The target was a bacterial protein containing a gamma-butyrobetaine hydroxylase-like N-terminal domain. Its binding site combined beta strands and neighboring loops, with a mixture of hydrophobic side chains and arginines.

The target's sequence was: MKRVPVPYRIQRLEDGRAIEIQWEAQGHLARYEARMLRLACLCAACVEEMSGRPMLDPAGVPEDVRALAVRLVGAYAVHFTWSDGHGTGIYPWERLLAICPCDECARRREADAQA

The starting design was a 91-residue minibinder: RTIREVLREVPDLTLEEIAELFREVLEEEDEDGDAEVEVEPIELDGEEVYPFYLYSENSYYSIFLVKRGGRFYWDPDYYDYFAEALRRRRR

Predicted complex (target, then binder):
Amino acid sequence: MKRVPVPYRIQRLEDGRAIEIQWEAQGHLARYEARMLRLACLCAACVEEMSGRPMLDPAGVPEDVRALAVRLVGAYAVHFTWSDGHGTGIYPWERLLAICPCDECARRREADAQA
Amino acid sequence: RTIREVLREVPDLTLEEIAELFREVLEEEDEDGDAEVEVEPIELDGEEVYPFYLYSENSYYSIFLVKRGGRFYWDPDYYDYFAEALRRRRR
Repeated sequence: MKRVPVPYRIQRLEDGRAIEIQWEAQGHLARYEARMLRLACLCAACVEEMSGRPMLDPAGVPEDVRALAVRLVGAYAVHFTWSDGHGTGIYPWERLLAICPCDECARRREADAQA
Repeated sequence: RTIREVLREVPDLTLEEIAELFREVLEEEDEDGDAEVEVEPIELDGEEVYPFYLYSENSYYSIFLVKRGGRFYWDPDYYDYFAEALRRRRR
């Protein structure tokens, strides 16, 4: 069973245009673009819980959306306050790792999708 | 000075000194924000573990120190052990 680490460091970059997560004290750095994270929100306003259907219209999310604030939630997740006024999304570490954009994680997802 | 540089010196420091140095480093990293340092000691499998959570405007750190023989030590591999022990305590 694959473990989901508690991140060593989270950093808000470029006035909130990106979030950097360092998953381990000695590596596994990932830069998450703010718009990618905003589009990945799983709150009830963005995703219909029973069906999983996306309710968020990507065209309605500004290209220059920023994470204005970052807050740890219960040591298991992070919350972002978005510049488009959205602030109901909580991102569990499992979600953030599953969508991690670093080269290693992206390559792993591609390999899994082709199986 | 960086968090990693402070971590190399922690065996010679008290809890209060460690917290102050962490705060100073974060305030230097993020000039616009006040730094906050939280620590809640816990016992995990006979070890005294000190989870430090460091907060500033733009940076958040999770640092786990272990106290042995009256001194603090940082072990970067302790993240896996700590996460597993916390899951067991959820029962």

Every structure and binding effect described here was computed, and none was measured. Each mutant was made from the best design up to that point, the working design, and compared with it.

## Mutant 1: Tyr55Met and Asn58Tyr

Together, Tyr55Met and Asn58Tyr greatly reduced predicted binding. The binder's Tyr55, on its third strand, had rested against the target's Leu72, while Asn58, in the following loop, had hydrogen-bonded to the target's Arg12, including backbone to backbone. The mutant could not be placed reliably on the target, so its contacts were unknown, and neither substitution could be blamed alone.

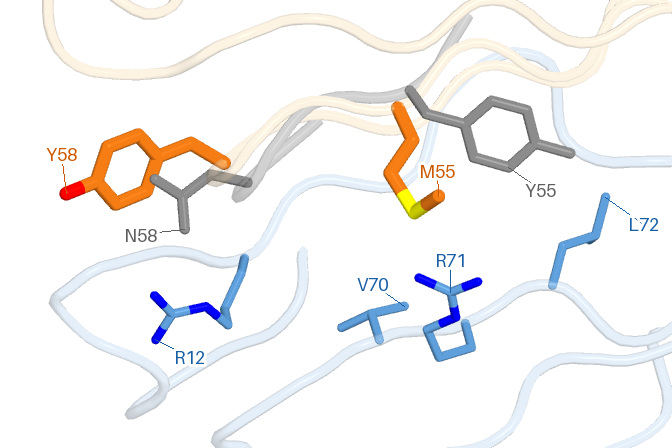
Asn58Tyr and Tyr55Met, with old side chains in gray, new ones in orange, and the target's Arg12, Val70, Arg71 and Leu72 in blue. Here and below, any dashes link polar atoms that lie close in one sampled model; the text counts only contacts that most of the models share.

## Mutant 2: Asn58Glu

Asn58Glu was predicted to impair binding. A glutamate near the target's Arg12 might have been expected to form a salt bridge, but no dependable model of the complex emerged. Since tyrosine had also appeared here in a poorer mutant, the loop may have relied on asparagine's compact shape and hydrogen bonding.

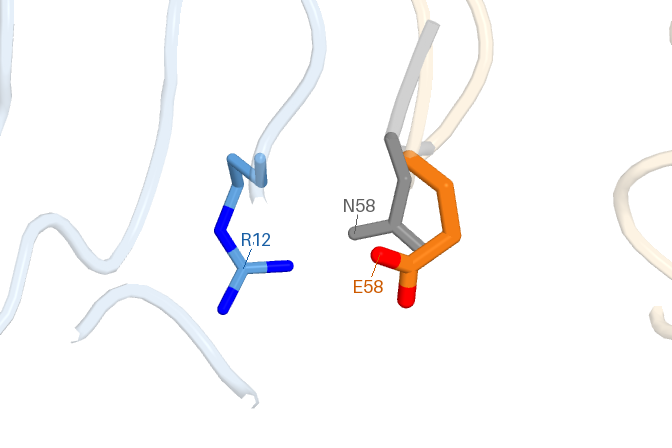
Asn58Glu beside the target's Arg12.

## Mutant 3: Tyr61Gln and Asp80Tyr

With Tyr61Gln and Asp80Tyr, predicted affinity decreased. Tyr61, on the binder's fourth strand, had lain against the target's Tyr8 and Arg9, and Asp80, on the binder's third helix, had formed a salt bridge with the target's Arg3. Losing either the ring or the charge could have mattered, but the mutant's placement was too uncertain to tell.

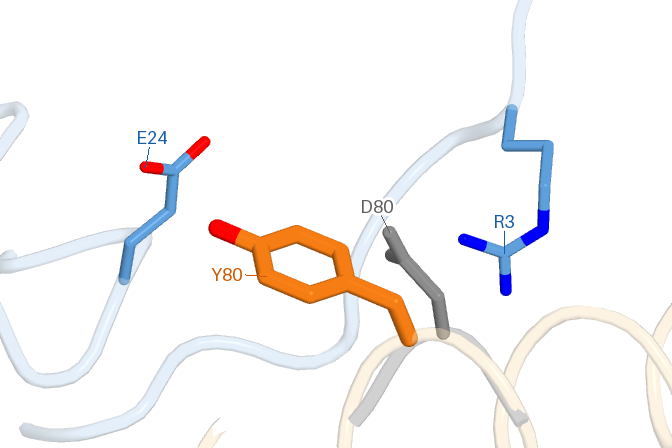
Asp80Tyr, overlaid on the earlier design's pose, with the target's Arg3 and Glu24.

## Mutant 4: Leu7Lys

Leu7Lys was computed to be unfavorable. This leucine, in the binder's first helix, had only grazed the target's Tyr8, and the mutant had no trustworthy bound structure, so the contacts did not explain the result. The starting sequence remained the working design.

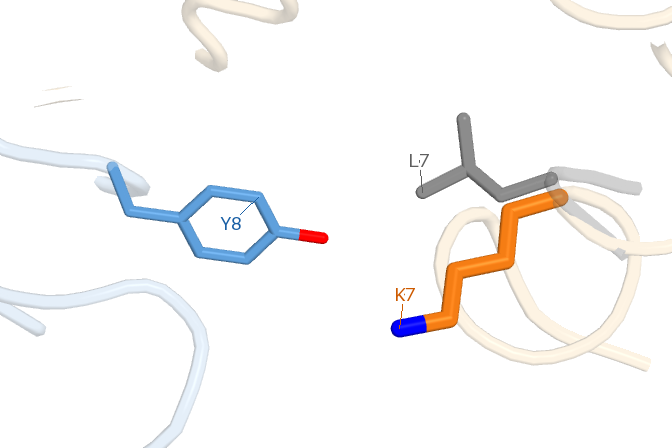
Leu7Lys, overlaid on the earlier design's pose, with the target's Tyr8.

## Mutant 5: Tyr60Ile

Tyr60Ile greatly improved predicted binding. On the binder's fourth strand, the tyrosine had made a backbone hydrogen bond with the target's Ile10 and leaned on Val70. Isoleucine kept both interactions and also reached the target's Arg71 and Leu72.

Why would a smaller residue touch more? Isoleucine branches close to the backbone, which suits a strand, and that probably put its hydrophobic bulk where this patch could use it. The substitution was carried forward into the working design.

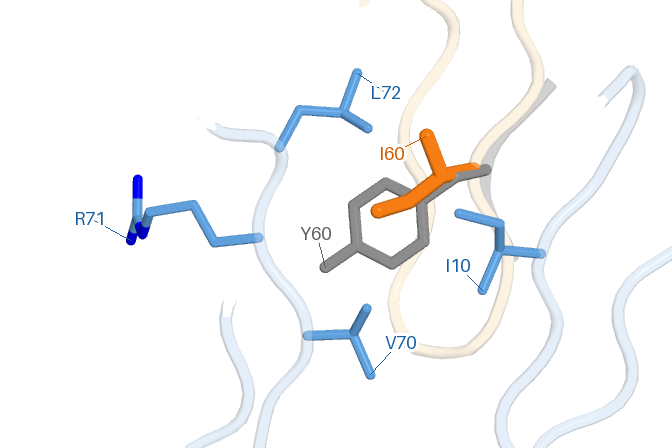
Tyr60Ile among the target's Ile10, Val70, Arg71 and Leu72.

## Mutant 6: Asp77Glu and Ala83Leu

Asp77Glu and Ala83Leu, both in the binder's third helix, increased predicted affinity. Position 77 had no lasting contact with the target before or after. At 83, alanine had merely brushed the target's Val4, whereas leucine settled against Val4, Val6, Ala75 and Tyr76.

Elsewhere, the binder's Tyr79 traded packing against the target's Val6 for a backbone hydrogen bond to it, and gained contact with Pro7. The binder's Ile63 met the target's Tyr8, while Asp80 stopped packing against the target's Arg3. Leucine covering a hydrophobic patch was the likelier explanation, though the substitutions were not separated. Both joined the working design.

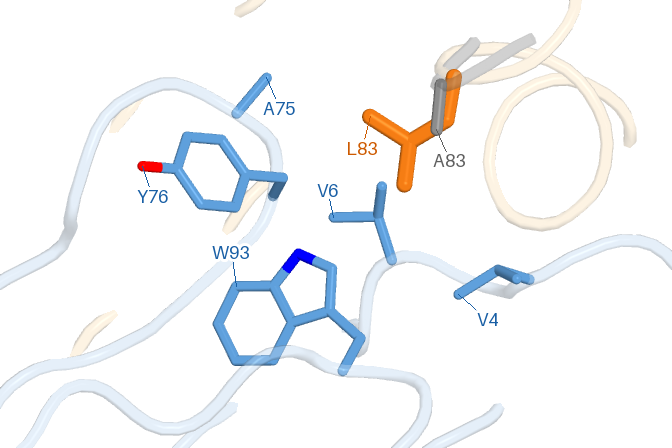
Ala83Leu with the target's Val4, Val6, Ala75, Tyr76 and Trp93.

## Mutant 7: Ser62Met and Trp74Phe

The pair Ser62Met and Trp74Phe was predicted to be harmful. On the binder's fourth strand, methionine kept serine's backbone hydrogen bond to the target's Tyr8 and added contacts with Val6, Leu72 and Trp93. On the fifth, phenylalanine touched the target's Ala25, as tryptophan had.

However, the binder's Phe82 left the target's Ala75, and Glu84 lost its salt bridge to the target's Arg3. Extra bulk at 62 may have displaced the third helix, although the smaller ring at 74 could also have contributed.

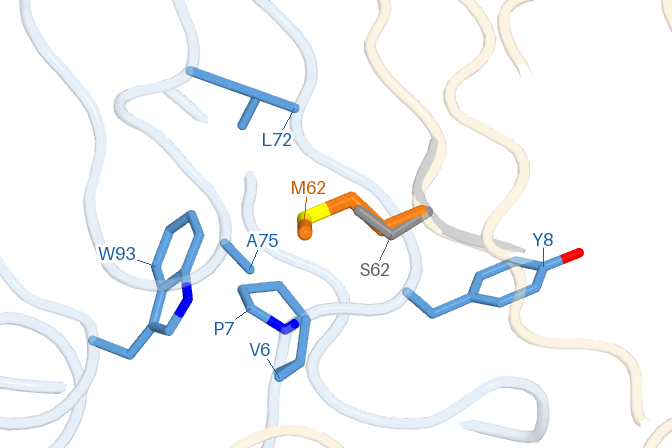
Ser62Met with the target's Val6, Pro7, Tyr8, Leu72, Ala75 and Trp93.

## Mutant 8: Ile60Phe

With Ile60Phe, predicted affinity decreased sharply. Phenylalanine preserved the backbone bond to the target's Ile10 and lay against Ile10 and Val70, but gave up Arg71 and Leu72. The binder's Tyr79 also lost its hold on the target's Val6, Pro7 and Tyr8. New polar contacts from the binder's Glu29 and Tyr61 to the target's Arg9 did not compensate. Like the original tyrosine, this ring seemed a poor shape for the patch, and isoleucine stayed.

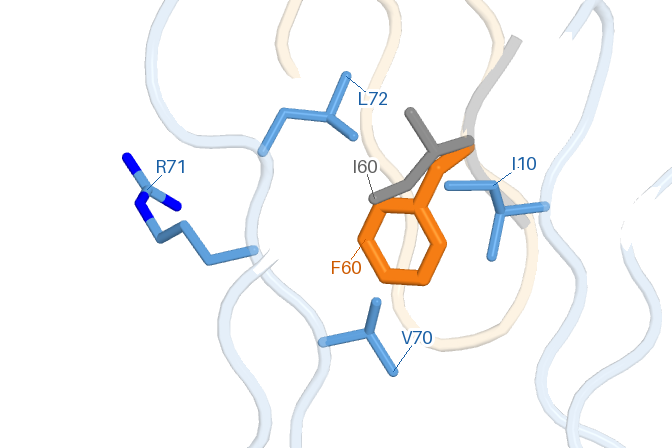
Ile60Phe among the target's Ile10, Val70, Arg71 and Leu72.

## Mutant 9: Leu83Pro

Leu83Pro reduced predicted binding. Of the target residues that leucine had covered, proline retained only Val6, and the salt bridge from the binder's Glu84 to the target's Arg3 disappeared. Proline has a short reach and lacks the amide hydrogen that helices use, so both lost packing and a distorted helix were plausible causes.

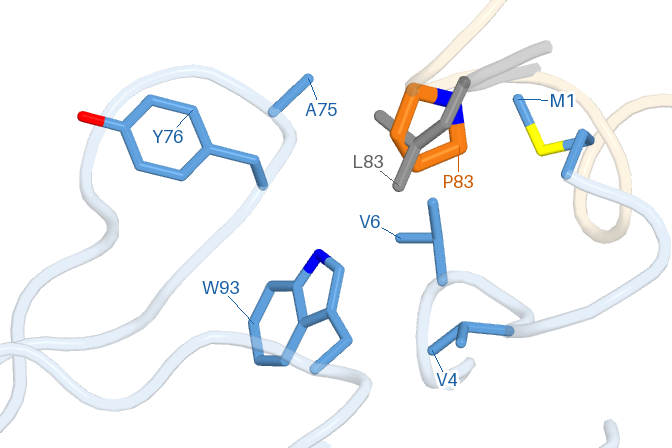
Leu83Pro with the target's Met1, Val4, Val6, Ala75, Tyr76 and Trp93.

## Mutant 10: Glu36Arg and Asp80Ala

Combining Glu36Arg with Asp80Ala was computed to be unfavorable. Position 36, on the binder's first strand, made no persistent target contact with either side chain. Asp80 had lightly touched the target's Arg3, Val4 and Pro5, and alanine now sat against Pro5. Meanwhile, the binder's Tyr79 lost its backbone bond to the target's Val6, and Leu83 parted from the target's Val4, suggesting that the helix was less well seated.

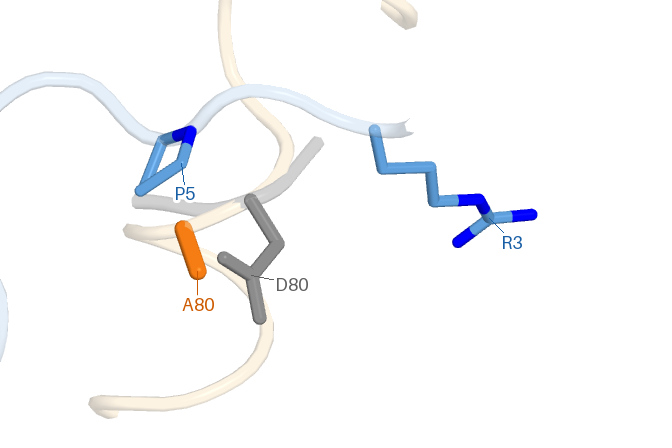
Asp80Ala near the target's Arg3 and Pro5.

## Mutant 11: Glu36Arg

Glu36Arg alone left predicted binding essentially unchanged. Like glutamate, arginine formed no lasting contact with the target, and it was not kept. This pointed to Asp80Ala, by itself or in combination, as the source of the previous loss.

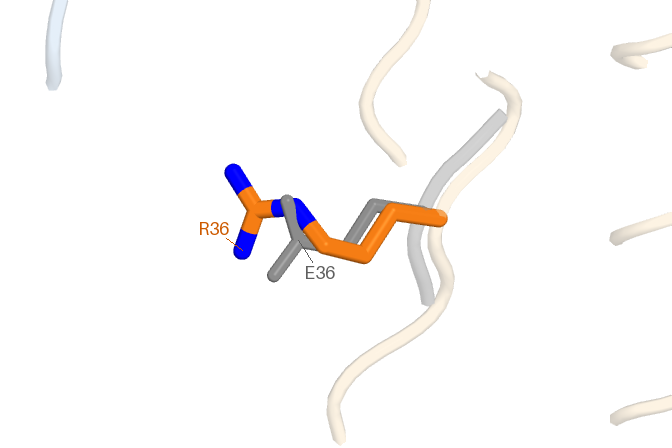
Glu36Arg, with no target residue near enough to be drawn.

## Mutant 12: Glu36Arg and Tyr55Glu

Glu36Arg together with Tyr55Glu was predicted to impair binding severely. Glu55 maintained tyrosine's contact with the target's Leu72 and added a hydrogen bond to that residue's backbone. The binder's Arg36, however, now lay close to the target's Arg71. Repulsion between these positive charges was a possible cause, as was the loss of the ring at 55.

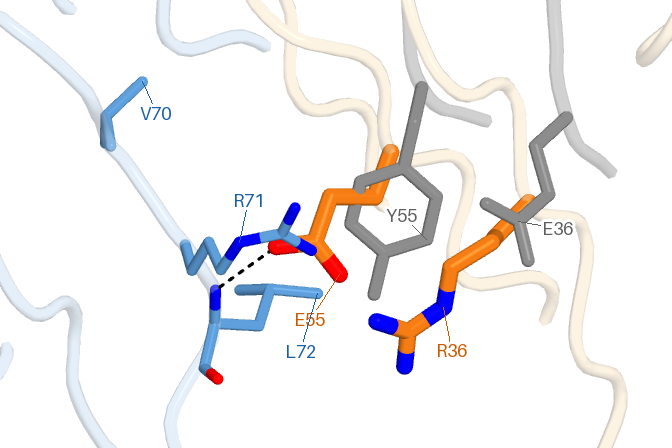
Tyr55Glu and Glu36Arg with the target's Val70, Arg71 and Leu72.

## Mutant 13: Tyr55Glu

By itself, Tyr55Glu was predicted to be harmless, though it brought no clear gain. Glutamate again touched the target's Leu72 and hydrogen-bonded to its backbone. The binder's Glu57 gained a salt bridge with the target's Arg12, while Leu83 lost the target's Tyr76. The working design kept Tyr55.

So two substitutions that were each tolerated were very costly together. One reading was that changing position 55 let Arg36 approach the target's Arg71, a proximity seen only in the double mutant.

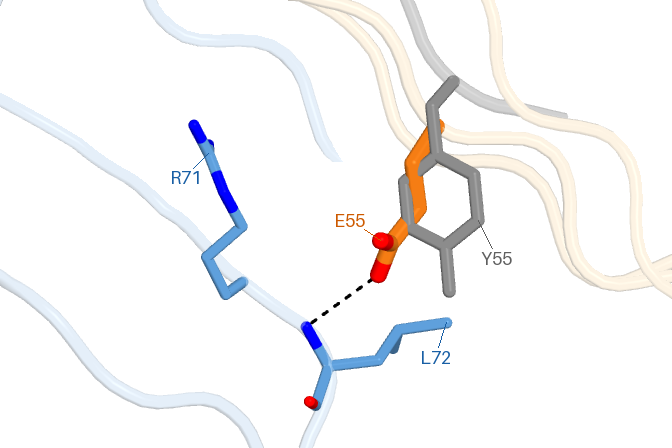
Tyr55Glu beside the target's Arg71 and Leu72.

## Mutant 14: Tyr79Val and Asp80Leu

Tyr79Val with Asp80Leu decreased predicted affinity. Leucine lay more fully against the target's Arg3, Val4 and Pro5 than aspartate had, but valine retained neither tyrosine's backbone bond to the target's Val6 nor its contacts with Pro7 and Tyr8. The binder's Phe82 and Leu83 also lost the target's Ala75 and Tyr76, respectively. Valine, short and poorly suited to helices, may have loosened this segment, but its effect was not isolated.

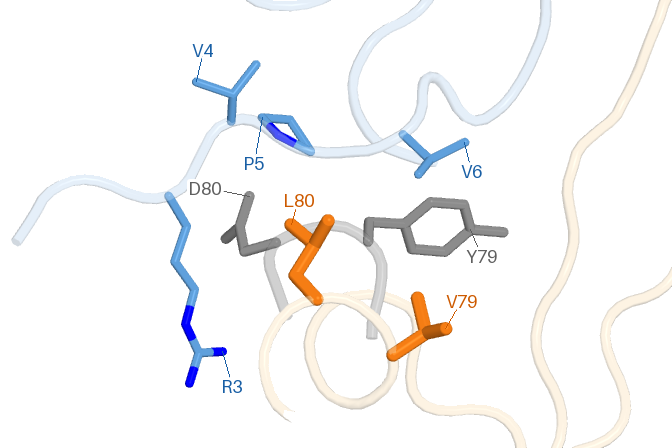
Tyr79Val and Asp80Leu, with the old binder overlaid on the new pose, beside the target's Arg3, Val4, Pro5 and Val6.

## Mutant 15: Ser62Ile and Leu83Trp

Ser62Ile and Leu83Trp were jointly computed to be unfavorable. Isoleucine held the backbone bond to the target's Tyr8 and added contacts with Val6, Pro7, Leu72 and Trp93. Tryptophan, for all its size, touched only the target's Val6. The binder's Tyr79 now simply rested on Val6, losing its hydrogen bond and its contacts with Pro7 and Tyr8. Either larger side chain could have crowded the helix out of position.

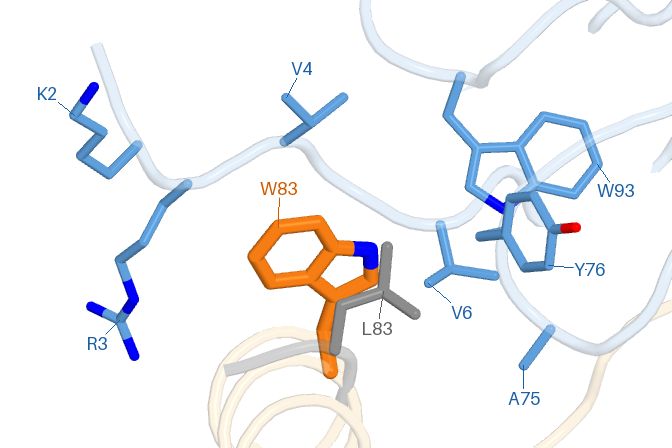
Leu83Trp with target residues including Val4, Val6, Ala75, Tyr76 and Trp93.

## Mutant 16: Glu57Asp and Ile60Ala

After Glu57Asp and Ile60Ala, predicted binding was greatly reduced. The binder's loop residue 57 only skimmed the target's Arg12 in either form. Ala60 kept the backbone bond to the target's Ile10 and contact with Leu72, but lost Val70 and Arg71. The binder's Tyr53 and Tyr55 gained contacts nearby, while Ile63 lost the target's Tyr8 and Tyr79 lost the target's Val6 and Pro7. Alanine probably underfilled the space, although a contribution from Asp57 could not be excluded.

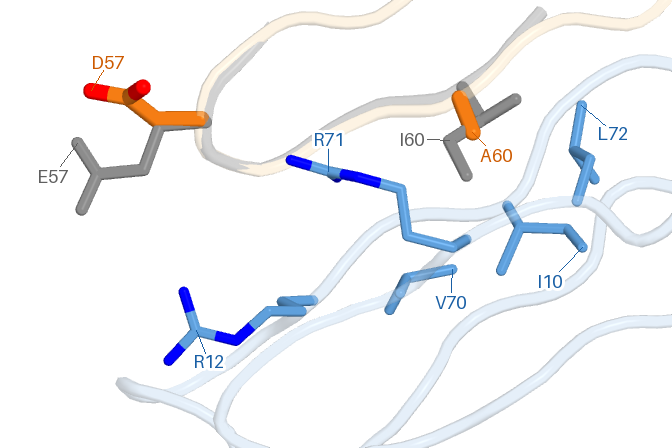
Ile60Ala and Glu57Asp with the target's Ile10, Arg12, Val70, Arg71 and Leu72.

## What the predictions favored

The best design overall was mutant 6, carrying Tyr60Ile, Asp77Glu and Ala83Leu, with predicted binding greatly improved over the start.

Its sequence was: RTIREVLREVPDLTLEEIAELFREVLEEEDEDGDAEVEVEPIELDGEEVYPFYLYSENSIYSIFLVKRGGRFYWDPEYYDYFLEALRRRRR

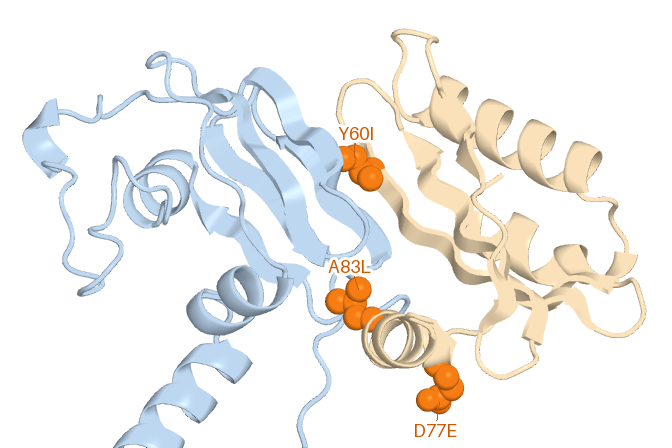
The whole final complex, with the target in pale blue, the binder in pale orange, and side chains that differ from the start as orange spheres.

The predictions favored a binder whose backbone, at positions 58, 60 and 62, paired with the target's Arg12, Ile10 and Tyr8. The clearest side-chain preference was at 60, where branched, medium-sized isoleucine spanned the target's Val70, Arg71 and Leu72. Asparagine was preferred at 58, and the best design retained Tyr61 against the target's Tyr8 and Arg9, with a small serine at 62. Position 55 accepted tyrosine or glutamate against the target's Leu72.

They also favored a helix seated against the target's loops: Tyr79 along the target's Val6, Pro7 and Tyr8, Phe82 and Leu83 on the hydrophobic patch around its Val6 and Ala75, and the acidic Asp80 and Glu84 near its Arg3.

The predictions argued against aromatic rings at 60, glutamate at 58, proline at 83, lysine at 7, and Arg36 combined with Glu55. Less firmly, because the evidence came from paired substitutions, they disfavored alanine at 60, bulk at 62, tryptophan at 83, and replacing Tyr79 or Asp80. Added contacts at one position tended not to pay when the strand or helix lost its fit elsewhere.